# Side chains at a minibinder's interface with NusG

The target was NusG, a bacterial transcription termination and antitermination protein. Its binding site consisted of exposed loops and neighboring strands, approached by a three-helix minibinder of 72 residues. All structures and binding effects here were computed, not measured.

Target sequence: MAKNWYAITTYSGYETQVKAALEERIKSEKMEDFFGQILIPREKEDESEKGKKKGSRKSFFPGYLFIEMELTEKTWHLVRHTPRVTNFVGGQNPTPVPEKQISSILNQMEEGGFKPKPKVVFEEGDCVRVIEGPFANFTGTVEEVKAERQKLKVLVSIFGRATPVELDYNQVEKTG

Starting binder: SLEELIERDLRMFARNMRDYVRRLRAAGYSRAERRRRLRAMADEAFRVMAYNAESPRDRRRVKRIIREALAQ

A model of the two together, with the target as the first chain:
């Protein structure tokens, strides 16, 4: 029997615990042959971010897990009754997630994997380009760094005039 | 020239507004929800753009760009 990918919902924030619980139950009930990978669709955490606030980890799909499994009454029951699992997407008749969607998610996890650079340090006088919002592609210079809130006061060139705009670190990129 | 900078900036602003509307549509928001979200973003953008527009003509162009986005 071929395994397929299925989506389940969990209590948000418990995805890691649910994965661990599933793995334990699969082993204890000796159902390893019916299961494959279990994926939590979230950004890869980088080693330099140890001690980061808990809220810094972001899931692409909060409260979701993807499970490679052969769907039977017994495997469905094992998964459904694992603590903090809410349900299969599709309930009692889950529809397999298409392989292309799983591949896309895996690519995002590895690219999210988007080598997130270590936090970019901005300094006063840095030249930047706005990358998000109504002023995307406008350029400016950093006037003030509010590092504790990860905000910048940027003098953006608008109609040829330097105009102070408050932006988040994630709304700009250094140029030059 | 200053006129060329103003034209470039207005083109970029118009594009950014259209792109935002397109993202809201792709996210499945209703017209009413799109207008509310766009209005919140546009009020701040208008203050910044219009403040730097020294001529009434250029201020009207900024306002027109916002109105066209809100109509979508």
């Amino acid at each position: 029997m071929a395994k397929n990918w299925y989506a389940i919902t969990t209590y948000s924030g418990y995805e890691t615990q649910v994965k661990a619980a599933l793995e334990e139950r699969i082993k204890s009930e000796k159902m390893e042959d019916f299961f494959g990978q279990i994926l939590i669709p979230r950004e890869k955490e980088d080693e330099s971010e140890k001690g980061k606030k808990k809220g810094s980890r972001k899931s692409f799909f909060p409260g979701y897990l993807f499970i490679e499994m052969e769907l039977t009454e017994k495997t469905w029951h094992l998964v459904r009754h694992t603590p903090r699992v809410t349900n299969f997407v599709g309930g009692q008749n889950p529809t397999p997630v298409p392989e292309k969607q799983i591949s896309s998610i895996l690519n995002q996890m590895e690219e999210g994997g988007f080598k997130p650079k270590p936090k970019v340090v901005f300094e006063e006088g840095d030249c930047v380009r706005v990358i998000e919002g109504p002023f995307a592609n406008f350029t400016g210079t950093v006037e003030e760094v509010k590092a504790e809130r990860q905000k910048l006061k940027v003098l953006v060139s608008i109609f040829g005039r330097a105009t102070p705009v408050e932006l988040d670190y994630n709304q700009v990129e250094k140029t030059g | 020239s200053l006129e060329e900078l103003i034209e470039r900036d207005l083109r970029m602003f118009a594009r950014n507004m259209r792109d935002y509307v397109r993202r809201l549509r792709a996210a499945g928001y209703s017209r009413a929800e799109r207008r509310r979200r766009l209005r919140a973003m546009a009020d701040e953008a208008f203050r910044v753009m219009a403040y730097n527009a020294e001529s009434p003509r250029d201020r009207r162009r900024v306002k027109r760009i916002i109105r066209e986005a809100l109509a979508q």

On the target, one loop presented Gly133, Pro134, Phe135 and Ala136, followed by the strand residues Asn137 and Phe138. Another carried Phe159, flanked by strands bearing Ile158, Arg161 and Thr163. Each step altered the binder and was compared with the working design, the best one up to that point.

## The helices facing Pro134 and Thr163

Step 1 combined F13W and N52S. In helix 1, Phe13 had rested on the target's Pro134. In helix 2, Asn52 had touched Ile158 and Phe159 and hydrogen-bonded to Thr163. The pair ranked worse. Trp13 traded packing for a hydrogen bond to Pro134's backbone, while Ser52 kept the Thr163 bond but packed only against Ile158, so lost packing may have been the cost.

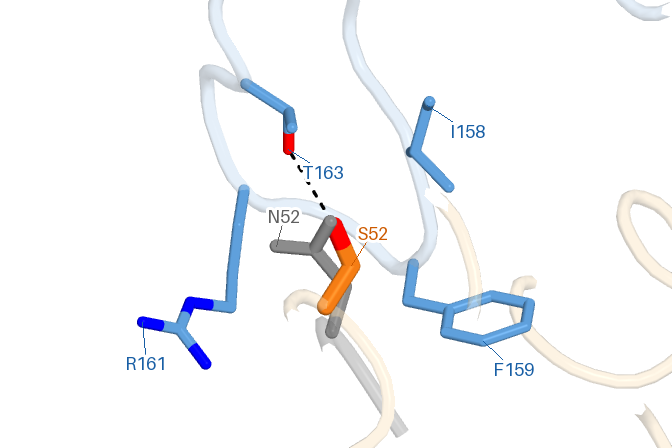
N52S beside Ile158, Phe159, Arg161 and Thr163, with the old side chain gray, the new one orange and target residues blue. The close-ups each come from a single predicted structure, whose polar contacts are dashed; some don't hold up in repeat predictions, and the text doesn't count them.

Step 2 paired N52L with R25K, at a helix 1 position lacking steady target contact. Predicted binding was essentially unchanged, and the starting design stayed. Leu52 touched only Phe159, but the binder shifted, bringing its Met41 against Gly133 and Ala45 against Phe135. That packing may have offset the lost hydrogen bond.

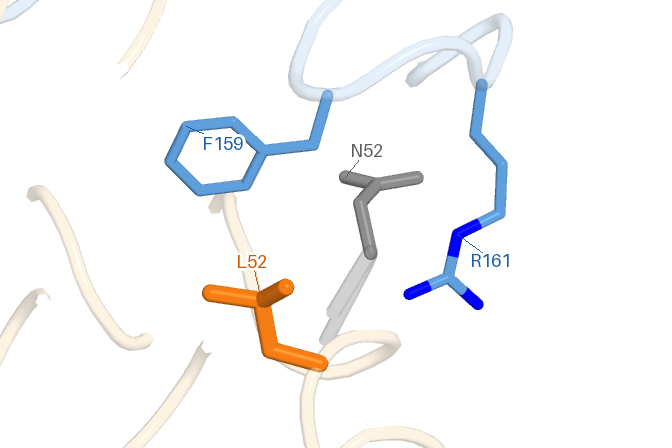
N52L near Phe159 and Arg161, with the old binder superimposed on the new pose.

Step 3 tried I6V and F13Y in helix 1, whose original residues had contacted Phe159 and Pro134, respectively. This variant was inferior by the score. Both contacts survived in a shifted pose, and the binder's Ala45 reached Phe135, leaving no evident explanation.

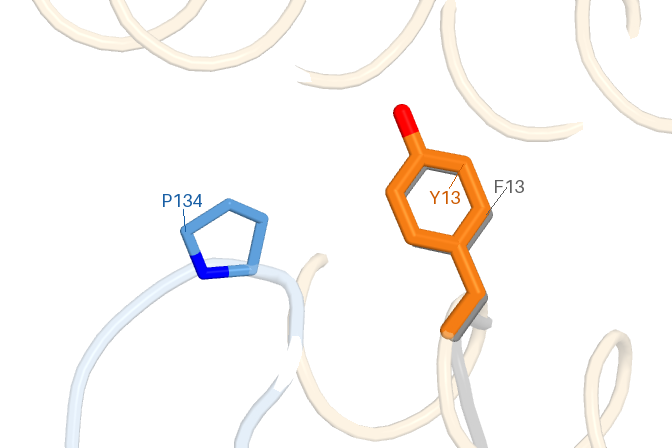
F13Y beside Pro134, with the old binder overlaid on the new pose.

## Around Phe138 and Phe135

Step 4 introduced D9F and M12F in helix 1. Asp9 had lain against Phe138 and Phe159, hydrogen-bonding to the latter's backbone, and Met12 had covered Asn137 and Phe138. The model found binding far less likely and could not place the binder reliably. Phenylalanine cannot make Asp9's side-chain hydrogen bond, and the rings may also have crowded the site.

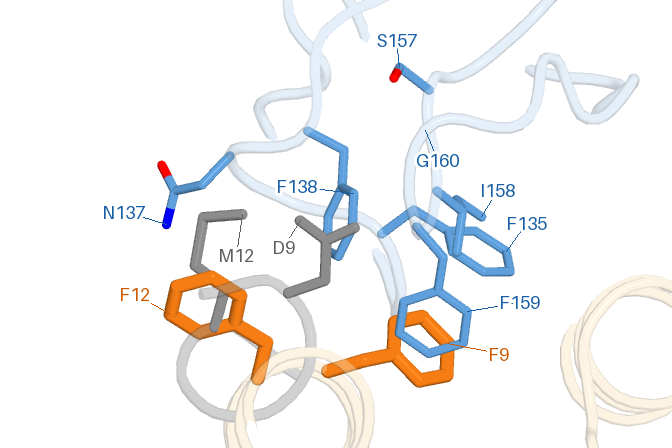
D9F and M12F near Asn137, Phe138 and Phe159.

In step 5 came Y20F and A45P. Tyr20, in helix 1, had made no lasting target contact, while Ala45, in helix 2, had touched Pro134. Together they were predicted to boost binding, and both entered the working design. Phe20 stayed off the target, but Pro45 met both Pro134 and Phe135. As the pose adjusted, the binder's Met17 reached Pro134, and Asn52 gained a hydrogen bond to Ile158's backbone while losing its packing on Thr163. Proline usually strains a helix, but its ring may have suited this nonpolar loop, although neither substitution was tested alone.

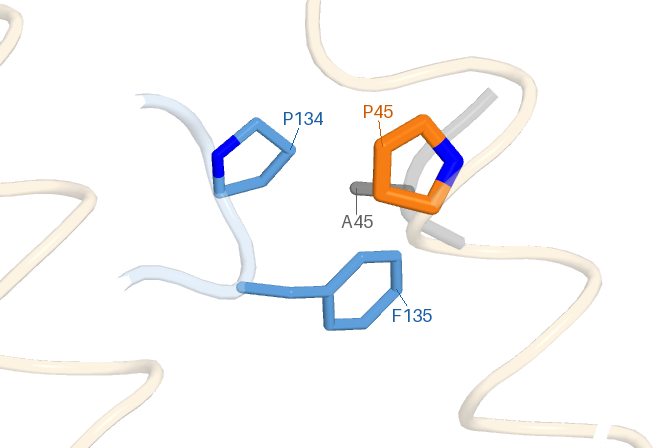
A45P against Pro134 and Phe135.

## Both sides of Phe159

Step 6 made L10Y and M17V in helix 1, where Leu10 had leaned on Phe159 and Met17 on Pro134. The result ranked far worse, with no dependable binding pose. Tyrosine may have been too bulky, or valine too short and too poor a helix former.

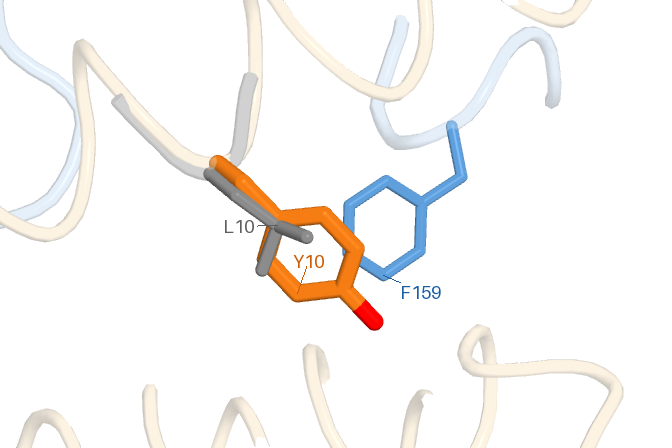
L10Y near Phe159, with the variant placed on the earlier design's pose.

Step 7 joined V48I to N52L in helix 2. Val48 had touched Phe135, while Asn52 had been hydrogen-bonding to Ile158 and Thr163 and packing against Ile158, Phe159 and Arg161. The variant ranked about level and was not adopted. Ile48 stayed on Phe135, and Leu52 touched all of asparagine's partners without the hydrogen bonds, while the binder's Ala53 and Val62 left Phe159. Gains and losses plausibly canceled.

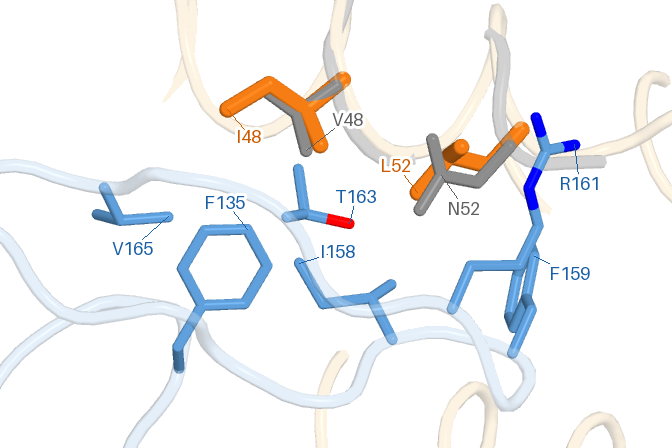
N52L and V48I among Phe135, Ile158, Phe159, Arg161 and Thr163, with the old binder fitted onto the new pose.

Step 8 combined N52L with D9E, lengthening the acid that hydrogen-bonded to Phe159's backbone. It was predicted to bind worse. Glu9 preserved that bond and added Ile158, but Leu52 again lacked hydrogen bonds, and the binder's Val62 left Phe159. Since N52L had been tolerated in other pairings, suspicion fell on the longer acid.

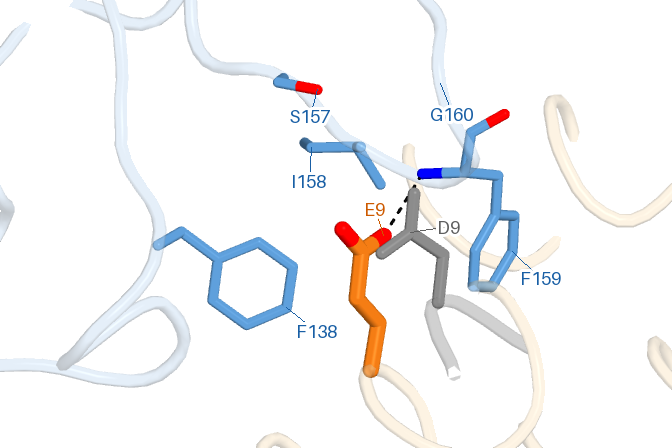
D9E beside Phe138, Ile158 and Phe159.

Step 9 applied I6V and L10I to helix 1 residues that had both packed against Phe159. By the model, binding became less likely. Both still reached the ring, but in the shifted pose the binder's Met17 lost Pro134, though Val48 gained Thr163. Shortening one side chain and moving the other's branch point may have unsettled the helix's fit.

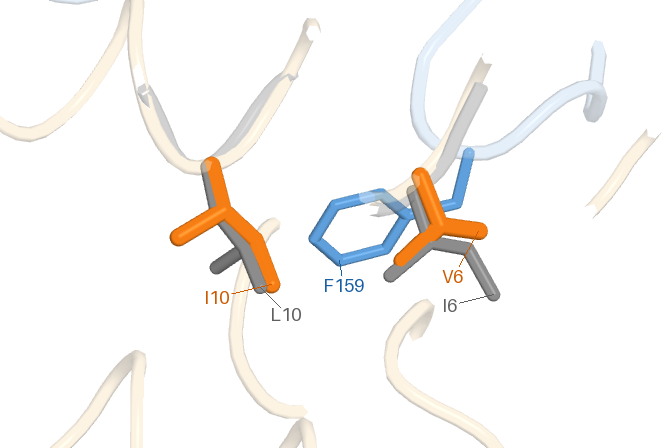
I6V and L10I next to Phe159.

## Arg161 and its neighbors

Step 10 paired L10I, again beside Phe159, with E54K. Glu54, in the loop after helix 2, had formed a salt bridge with the target's Arg161. These substitutions were predicted to diminish binding. Ile10 kept its contact, but Lys54 put a positive charge near the arginine, probably turning attraction into repulsion.

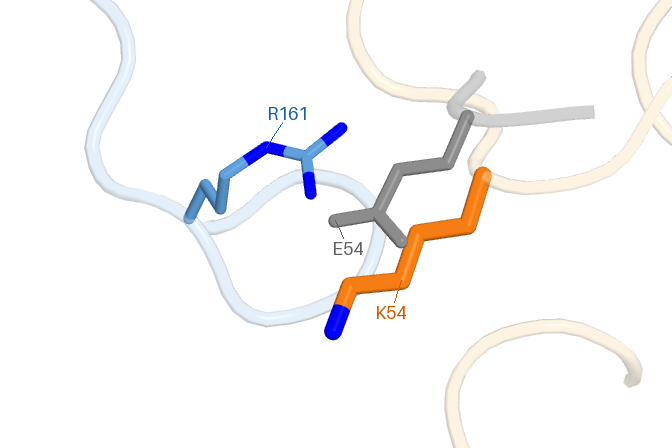
E54K near Arg161.

In step 11, D9M and E54Q neutralized the acids that had engaged Phe159's backbone and Arg161. The design ranked worse. Met9 packed against Phe138, Ile158 and Phe159 without hydrogen-bonding, Gln54 merely grazed the target, and Asn52 lost its bond to Ile158. New packing elsewhere apparently could not replace these polar interactions.

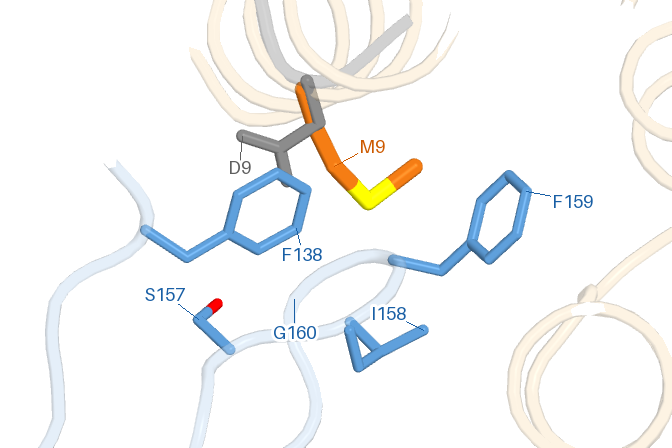
D9M among Phe138, Ile158 and Phe159.

Step 12 tested N52D and V62L, changing the hydrogen-bond partner of Ile158 and Thr163 and a helix 3 residue that had touched Phe159. The variant was far inferior by the score. Asp52 retained Thr163 and Arg161 but lost Ile158 and Phe159, and Leu62 made no steady contact. Aspartate lacks asparagine's hydrogen-bond donor, which could explain the lost backbone bond.

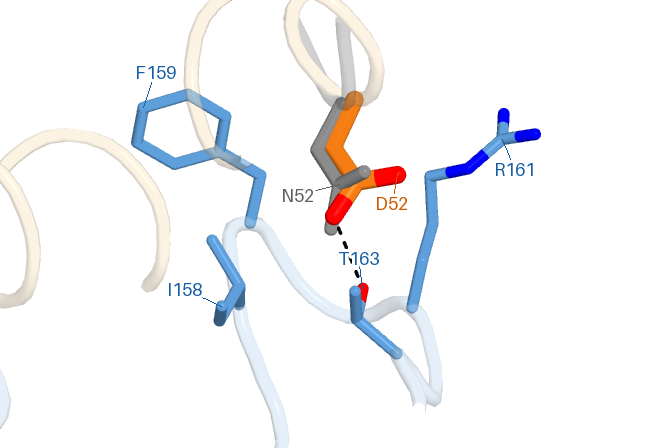
N52D near Ile158, Phe159, Arg161 and Thr163, with the old binder aligned to the new pose.

Step 13 brought N52F and E54D, replacing that same asparagine and shortening Arg161's salt-bridge partner. Predicted binding fell sharply. Asp54 kept the bridge, but Phe52 touched only Arg161 and Thr163, and the binder's Met17 and Val62 lost their contacts. The large ring may have displaced the binder.

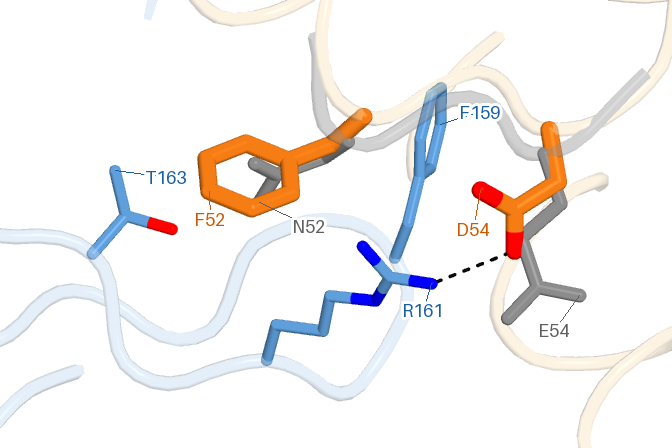
N52F and E54D near Phe159, Arg161 and Thr163, with the old binder laid over the new pose.

## Helix 2 and the contacts flanking it

Step 14 combined M41F and V48I in helix 2, where Met41 had contacted Pro134 and Val48 had contacted Phe135. The pair ranked better and joined the working design. Phe41 covered Gly133 as well as Pro134, and Ile48 spanned Phe135, Ile158 and Thr163. The larger nonpolar side chains probably filled spare room without moving the binder, though their separate contributions remained unknown.

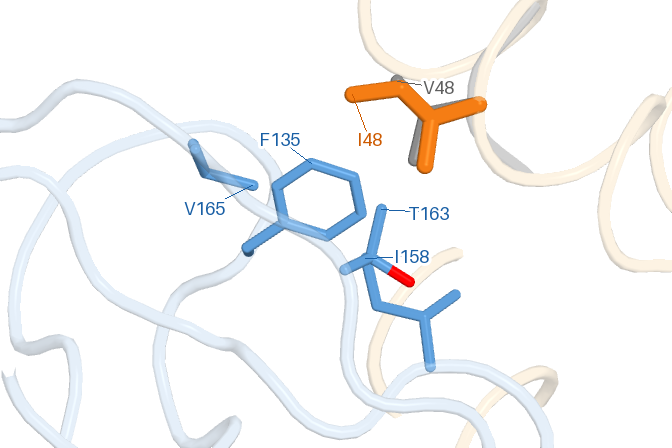
V48I between Phe135, Ile158 and Thr163, with the old binder superimposed on the new pose.

Step 15 made D9E and E54L, revisiting the acids at Phe159's backbone and Arg161. It was predicted to bind much worse. Glu9 again kept its hydrogen bond and reached Ile158, while Leu54 settled on Phe159. Losing the salt bridge was a likely cause, perhaps compounded by the longer acid.

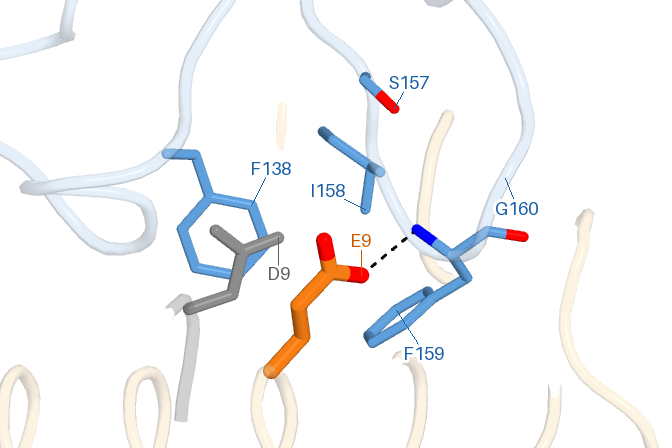
D9E alongside Phe138, Ile158 and Phe159.

Step 16 introduced A27N and M49N. Ala27, in helix 1, had had no steady target partner, whereas Met49, in helix 2, had bridged Phe135 and Phe159. Binding was far less likely by the model, which gave no trustworthy pose. A short, polar amide was probably a poor replacement between those aromatic rings.

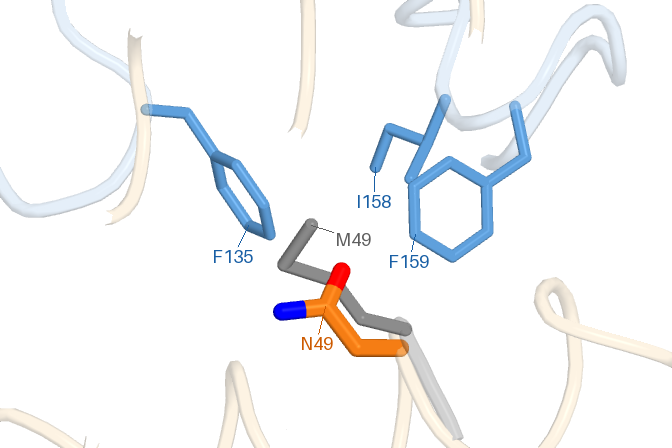
M49N near Phe135, Ile158 and Phe159, with the variant set on the earlier design's pose.

## The whole interface

The best design overall came from step 14 and carried Y20F, M41F, A45P and V48I. It ranked far better than the start, with a confidently predicted interface.

Final binder: SLEELIERDLRMFARNMRDFVRRLRAAGYSRAERRRRLRAFADEPFRIMAYNAESPRDRRRVKRIIREALAQ

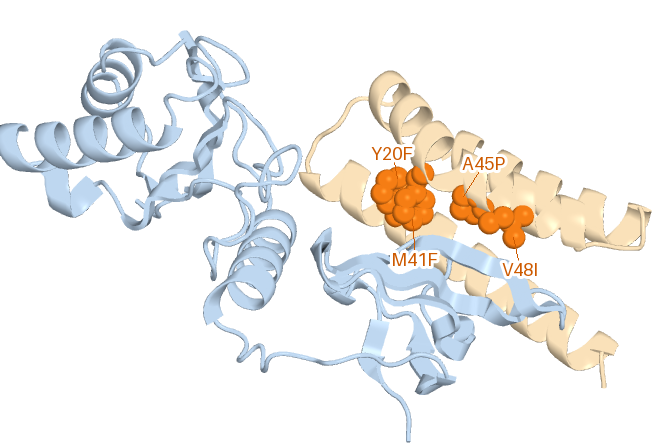
The final complex, with the target pale blue, the binder pale orange and side chains differing from the start as orange spheres.

The predictions favored nonpolar coverage of the target's Gly133–Phe135 loop by the binder's Met17, Phe41, Pro45 and Ile48. They also favored surrounding the target's Phe159 with Ile6, Leu10, Met49, Ala53 and Val62, while Met12 covered Asn137 and Phe138.

Polar binder residues completed the fit: Asp9 at Phe159's backbone, Asn16 at the backbones of Pro134 and Ala136, Asn52 at Ile158 and Thr163, and Glu54 opposite Arg161. Leucine was sometimes tolerated at position 52, but never featured in an improvement.

Because substitutions came in pairs, the cautions remained tentative. The predictions argued against removing or reversing the charge at binder position 54, replacing Asp9, making position 49 polar, or putting aromatic rings at positions 9, 10, 12 and 52.